Reading the interface between a minibinder and an archaeal OB-fold protein

A tyrosine stands out on an exposed strand of the target, a Zn-ribbon domain-containing OB-fold protein from a Thermoproteota archaeon, offering both an aromatic face and a hydroxyl group. An 81-residue minibinder lies alongside that strand. All structures and binding outcomes here are computed, and none has been checked by experiment.

Target sequence: MSEDLLIEEFYKRINNEEIWVSKCKDCDKLSLPPRKICPYCNSVNTSWEKIKNEGTVESYTIIHVAPKLFEEEAPYYVCLIKLDGKLNILAKKKYSENEKINIGDKVRIKVAPNKYNLSWPLWPILIFEKIS

Starting binder: GLVIRVTVKFLFGDEEETMKLTAHSNSKVEEAAKYLIEMLLAEAPQNGFRILGVDASADPDDPEEVKVAELLLEEIQKFLN

Predicted starting complex, target first:
Amino acid sequence: MSEDLLIEEFYKRINNEEIWVSKCKDCDKLSLPPRKICPYCNSVNTSWEKIKNEGTVESYTIIHVAPKLFEEEAPYYVCLIKLDGKLNILAKKKYSENEKINIGDKVRIKVAPNKYNLSWPLWPILIFEKIS
Amino acid sequence: GLVIRVTVKFLFGDEEETMKLTAHSNSKVEEAAKYLIEMLLAEAPQNGFRILGVDASADPDDPEEVKVAELLLEEIQKFLN
């Protein structure tokens, strides 16, 4: 299965609230999105594993002035999220005075609409919402 | 927590652009620096732009923030070389 097909399947599943990662059976590292070949040790001995789409904010960054491609999205957050206690990922969120992000916030991962008709690696863009 | 202000100069095509950000972390110095480095490196090559330089500032009265800024600048310089 090509990398493009893996990304499309990952996107399809996360749109149905299922997050799937690959686990390397040789080095035990997880990858999101899932990879056919382990990016850490180059093993082909990988399998898919479903994890919860919820996590906590470990760190956050506010982008005040963004690159031209995303200039209309600024200001926005880029957050490091500990997903399911197992994997750190980056996810974005539009900045809002009405919903500020803090370290320790519980969040659920989603995928942004493909507003600019992008392909991997620029899309899918992971985003999140706070869990009340 | 740590608060680091970063300005990144980069090329997008033939145009020089600037990104400005404020990073917040409760992690240890090394983990906070690793996060910033990984975040910057994920933004640059995946979006088709090349980092020209990074400026980072910290509260001079906070030695942990100063060290994160130093680690960030040091590692980004290696990437640029």

The binder's second strand pairs with the target's backbone from that tyrosine, Y60, to V65. Its first helix covers the target's V78, L80 and L90, while its F10 and F49 meet the target's P67. Each variant is compared with the working design, the best so far, which begins as the starting binder. Edits always name binder residues.

E17L/Y35M is predicted to be very harmful. On the second strand, E17 lay against the target's K68 and hydrogen-bonded to its backbone. On the helix, Y35 touched the target's S59, L80 and L90 and hydrogen-bonded to T61 and V78. Neither replacement suits those polar roles, but the variant cannot be placed reliably, so the cause is uncertain.

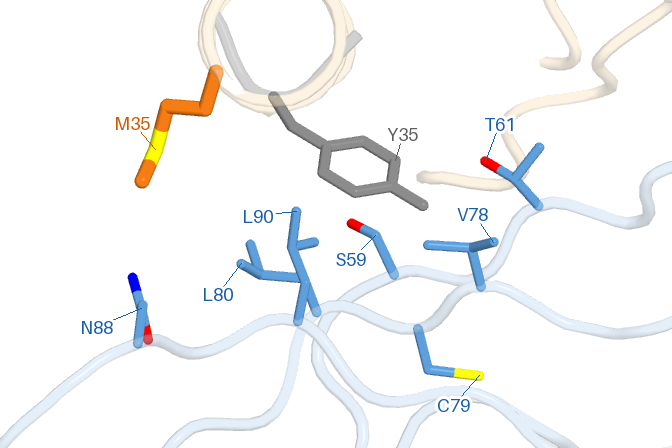
Y35M overlaid on the earlier pose near the target's S59, T61 and L80, with the old side chain gray, the new one orange and target residues blue. Dashes in these pictures mark polar contacts in a single prediction; the description keeps to bonds found in a majority of the models.

H24F/Y35K is predicted to diminish binding. On the second strand, phenylalanine keeps the backbone pairing with the target's Y60 and reaches I62, but loses histidine's additional hydrogen bond to Y60. Lysine retains only L80 among the tyrosine's partners, and its charge may sit poorly on this greasy patch.

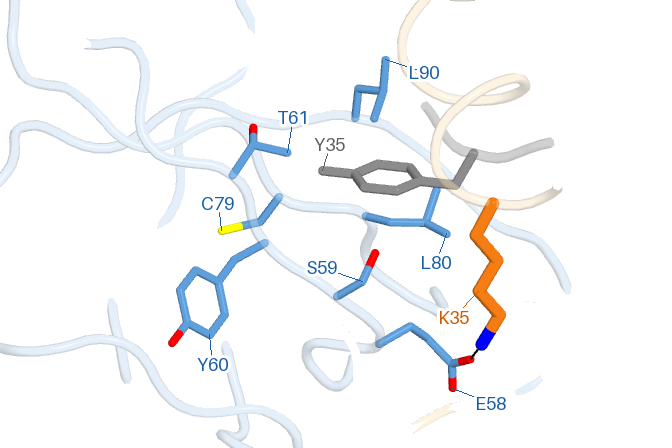
Y35K with the target's S59, T61, L80 and L90.

With L21K/A42S, predicted binding is sharply reduced, and no dependable pose emerges. The strand residue L21 rested on the target's T61 and I63, whereas A42 on the helix only grazed L90. Burying a charge in place of leucine is the likelier problem.

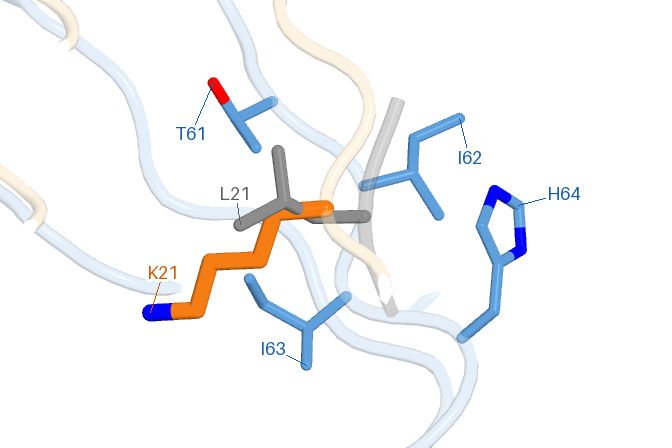
L21K overlaid on the earlier pose beside the target's T61 and I63.

H24M/Y35M is predicted to diminish binding greatly. Flexible methionines replace the rings that met the target's Y60 and the patch around L80. Losing their shape and hydrogen bonding together may explain why the binder finds no clear placement.

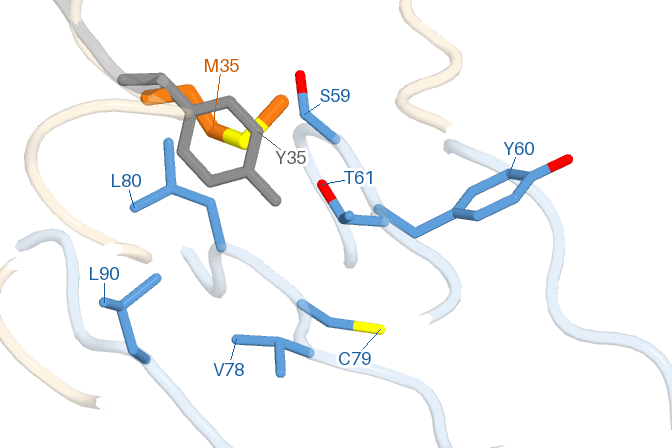
Y35M among the target's S59, T61, V78, L80 and L90.

M19E/H24M is predicted to be strongly harmful, leaving the pose unresolved. M19, on the second strand, covered the target's I63 and P67, nonpolar partners with little to offer a carboxylate. The histidine facing Y60 is also gone, so either edit could be responsible.

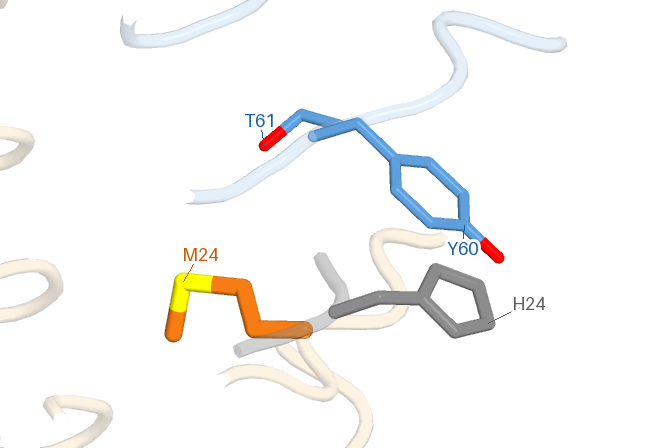
H24M overlaid on the earlier pose next to the target's Y60 and T61.

T22E/M39I is predicted to boost binding greatly, and it becomes the working design. On the strand, E22 keeps threonine's backbone pairing with the target's I62 and its hydrogen bond to H64. On the helix, I39 meets T61 and V78 just as methionine did. Glutamate may suit the histidine better, or the stiffer isoleucine may fit more snugly, but the contacts do not explain the gain.

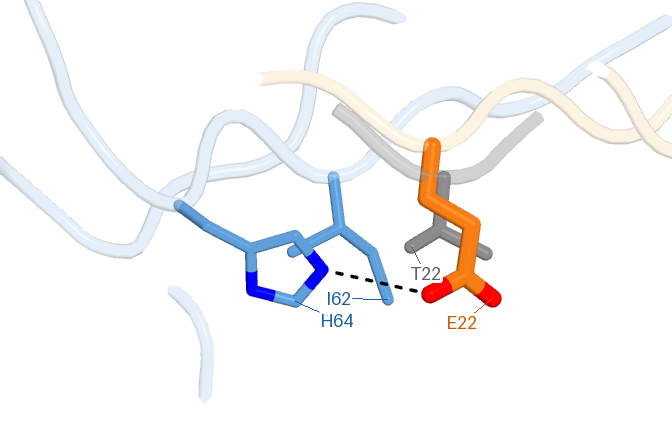
T22E beside the target's I62 and H64.

Predicted binding is essentially unchanged by K20L/E31D, which is not kept. Leucine preserves the strand's backbone bonds to the target's H64 and V65, still touches V65 and adds contact with H64. Position 20 therefore seems to work mainly through its backbone. Helix position 31 has no lasting contact with the target as either acid.

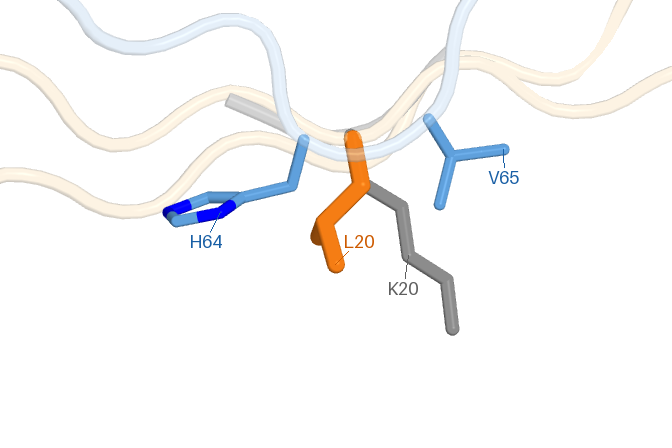
K20L next to the target's H64 and V65.

For E22Y/A23L, predicted binding is greatly reduced. Tyrosine stays paired with the target's I62 and leans on H64, but the hydrogen bond to that histidine disappears. Next along the strand, A23 sat against the target's T61, whereas leucine only brushes Y60 and T61, perhaps because it is too bulky to settle there.

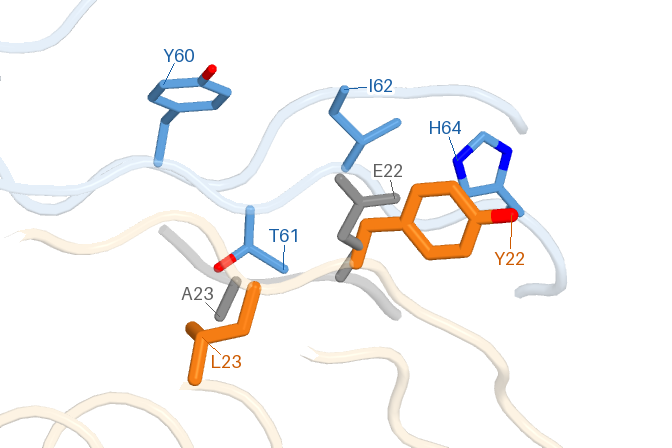
E22Y/A23L along the target's Y60, T61, I62 and H64.

M19I/E22N is predicted to be very harmful, and the model yields no trustworthy arrangement. M19 touched the target's P67, and E22 bonded to H64. Both replacements are shorter and may fall short of these partners, although without a pose that is conjecture.

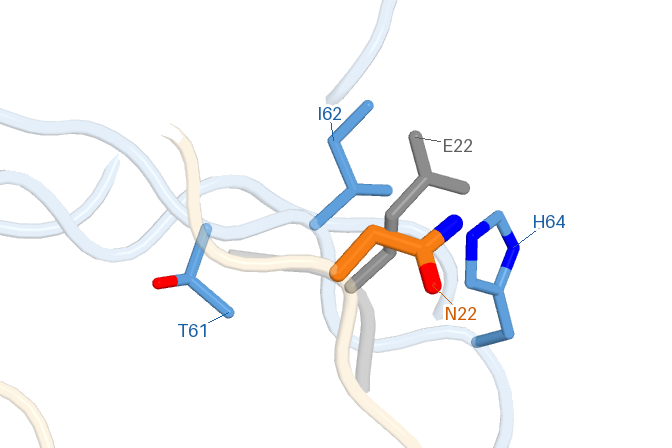
E22N near the target's T61, I62 and H64.

L21I/A23S is predicted to be harmless, though it brings no gain and is set aside. Isoleucine covers the target's T61 and I63 as leucine did, and serine adds a hydrogen bond to T61. Elsewhere the binder gains contacts with the target's I63, P67 and F70, while its E43 loses Y76. These strand positions appear to tolerate substitutes of similar size.

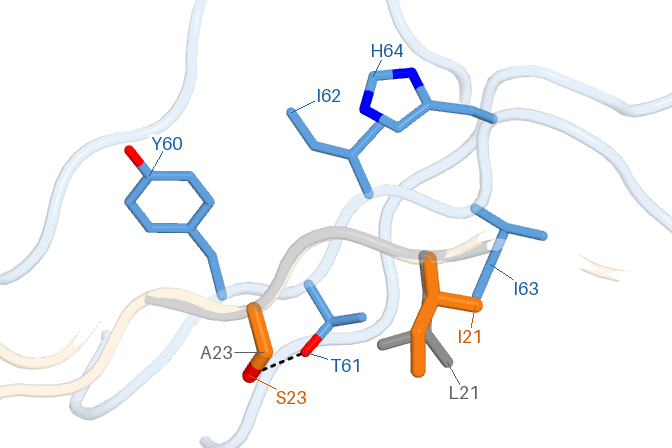
L21I/A23S facing the target's T61 and I63.

E17R/N26L is predicted to diminish binding substantially. Arginine gives up glutamate's hold on the target's K68 and forms a salt bridge with E71 instead. In the loop after the strand, leucine touches the target's I103 as asparagine did. The charge reversal beside K68 is the more visible change and plausibly the costly one.

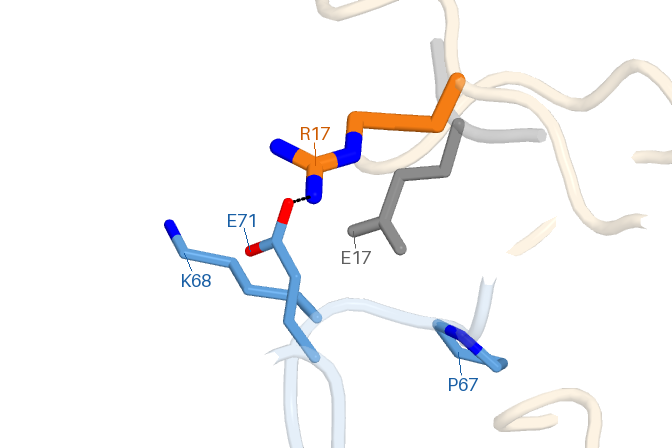
E17R with the target's P67, K68 and E71.

Y35W/A42V leaves predicted binding much reduced. Tryptophan still meets the target's S59 and L80 but loses L90 and the tyrosine's hydrogen bonds, while valine only skims L90. The binder's I39 moves from T61 to L90, and its E22 loses the bond to H64. Extra bulk on the helix may be unseating the binder.

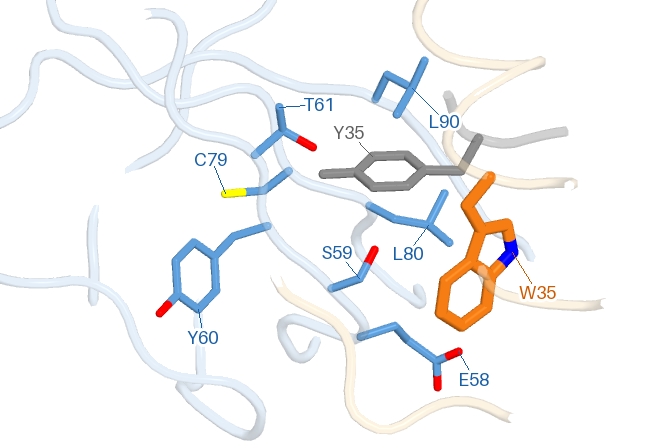
Y35W near the target's S59, T61, L80 and L90.

H24L/Y35S is predicted to be severely harmful. Leucine touches the target's Y60 but makes no hydrogen bond to it, even through the backbone, and serine hardly reaches S59. The binder's A23, S25 and N26 also lose their contacts, suggesting that this end of the strand peels away.

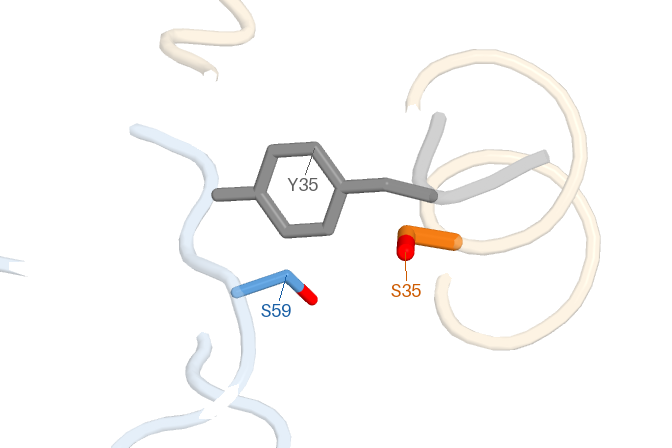
Y35S beside the target's S59, with the old binder overlaid on the new pose.

With E15G/E22L, predicted binding is heavily reduced. Glycine removes the strand's salt bridge from E15 to the target's K68 and may loosen the strand itself. Leucine keeps the backbone pairing with I62 but cannot hydrogen-bond to H64. New nonpolar contacts with the target's I63 and L90 apparently do not compensate.

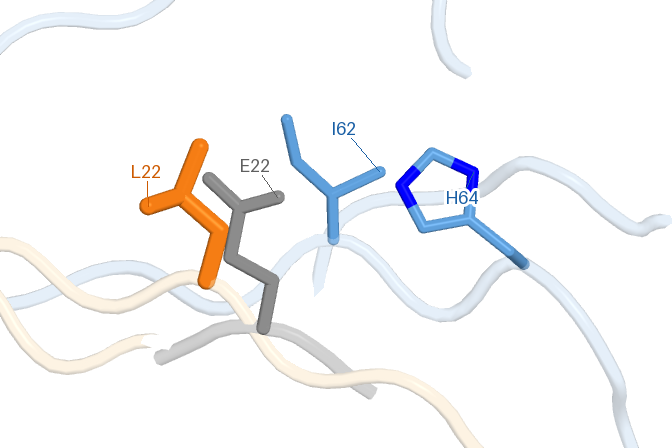
E22L beside the target's I62 and H64.

K20A/E43T is predicted to be harmful. Alanine keeps lysine's contacts with the target's H64 and V65. On the helix, E43 touched and hydrogen-bonded to the target's Y76 and formed a salt bridge with K92, whereas the shorter threonine meets only P67. Since position 20 also tolerated leucine, suspicion falls on E43T.

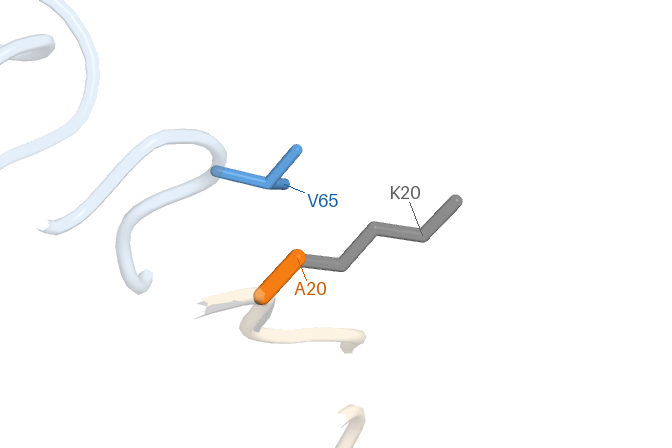
K20A next to the target's V65.

Y35Q/E43Y is predicted to be helpful and is carried into the working design. Glutamine touches the target's S59 and L80 without the old tyrosine's hydrogen bonds. Y43 gives up the K92 salt bridge but keeps the bond to Y76 and rests on V78. The pose shifts: the binder's E38 now meets L80 and bonds to N88, while its A23, S25 and I39 lose T61, S59 and V78 respectively. The gain may come from this reseating of the helix and cannot be assigned to either edit alone.

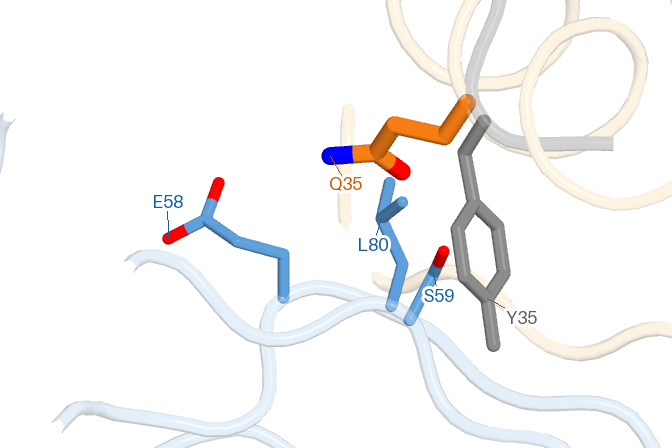
Y35Q with the target's E58, S59 and L80, with the old binder overlaid on the new pose.

E38Q/F49I is predicted to diminish binding markedly. On the helix, glutamine keeps the contact with the target's L80 and the hydrogen bond to N88, though it nestles less against N88. The loop residue F49 lay against the target's P67, L69 and F70, and isoleucine holds none of them. The missing aromatic ring is the likelier cause, although the binder's I39 also loses Y60.

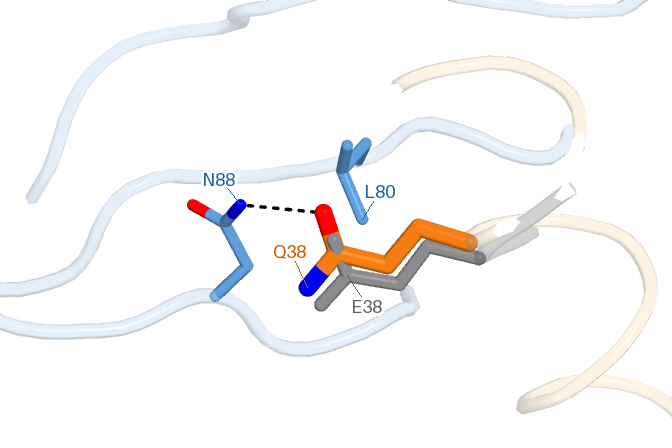
E38Q beside the target's L80 and N88.

The best design overall carries T22E/Y35Q/M39I/E43Y. Its modelled interface is confident, and its predicted binding is greatly improved over the start.

Final binder: GLVIRVTVKFLFGDEEETMKLEAHSNSKVEEAAKQLIEILLAYAPQNGFRILGVDASADPDDPEEVKVAELLLEEIQKFLN

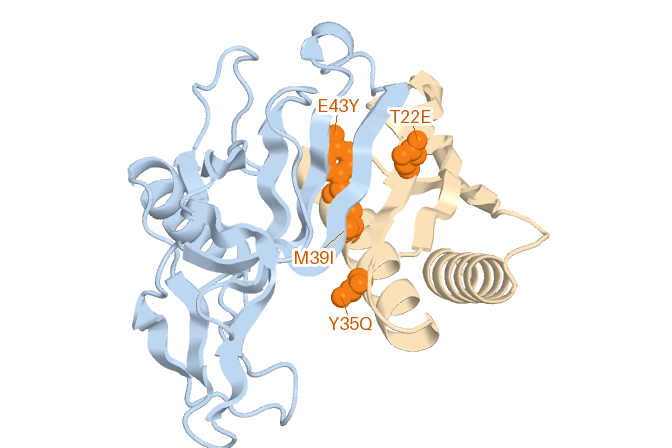
The final complex, with the target pale blue, the binder pale orange and the side chains that differ from the start as orange spheres.

For this target, the predictions favor a binder strand paired with the backbone from Y60 to V65. They favor histidine at binder position 24 facing Y60, glutamate at 22 facing H64, leucine or isoleucine at 21 over T61 and I63, and a small residue at 23. Position 20 appears permissive. At the target's loop from P67 to F70, they favor keeping the binder's M19 and F49 for nonpolar contact, with acidic residues near K68.

On the helix, the predictions favor I39 over the target's L80 and L90, E38 reaching N88, and Q35 together with a Y43 that reaches Y76 and V78. They discourage charges at the nonpolar positions 19 and 21, a positive charge at 17, nonpolar replacements at 22 and 24, added bulk at 23 or 35, and loss of the ring at 49. Because every variant pairs its edits, each preference for a single position remains an inference.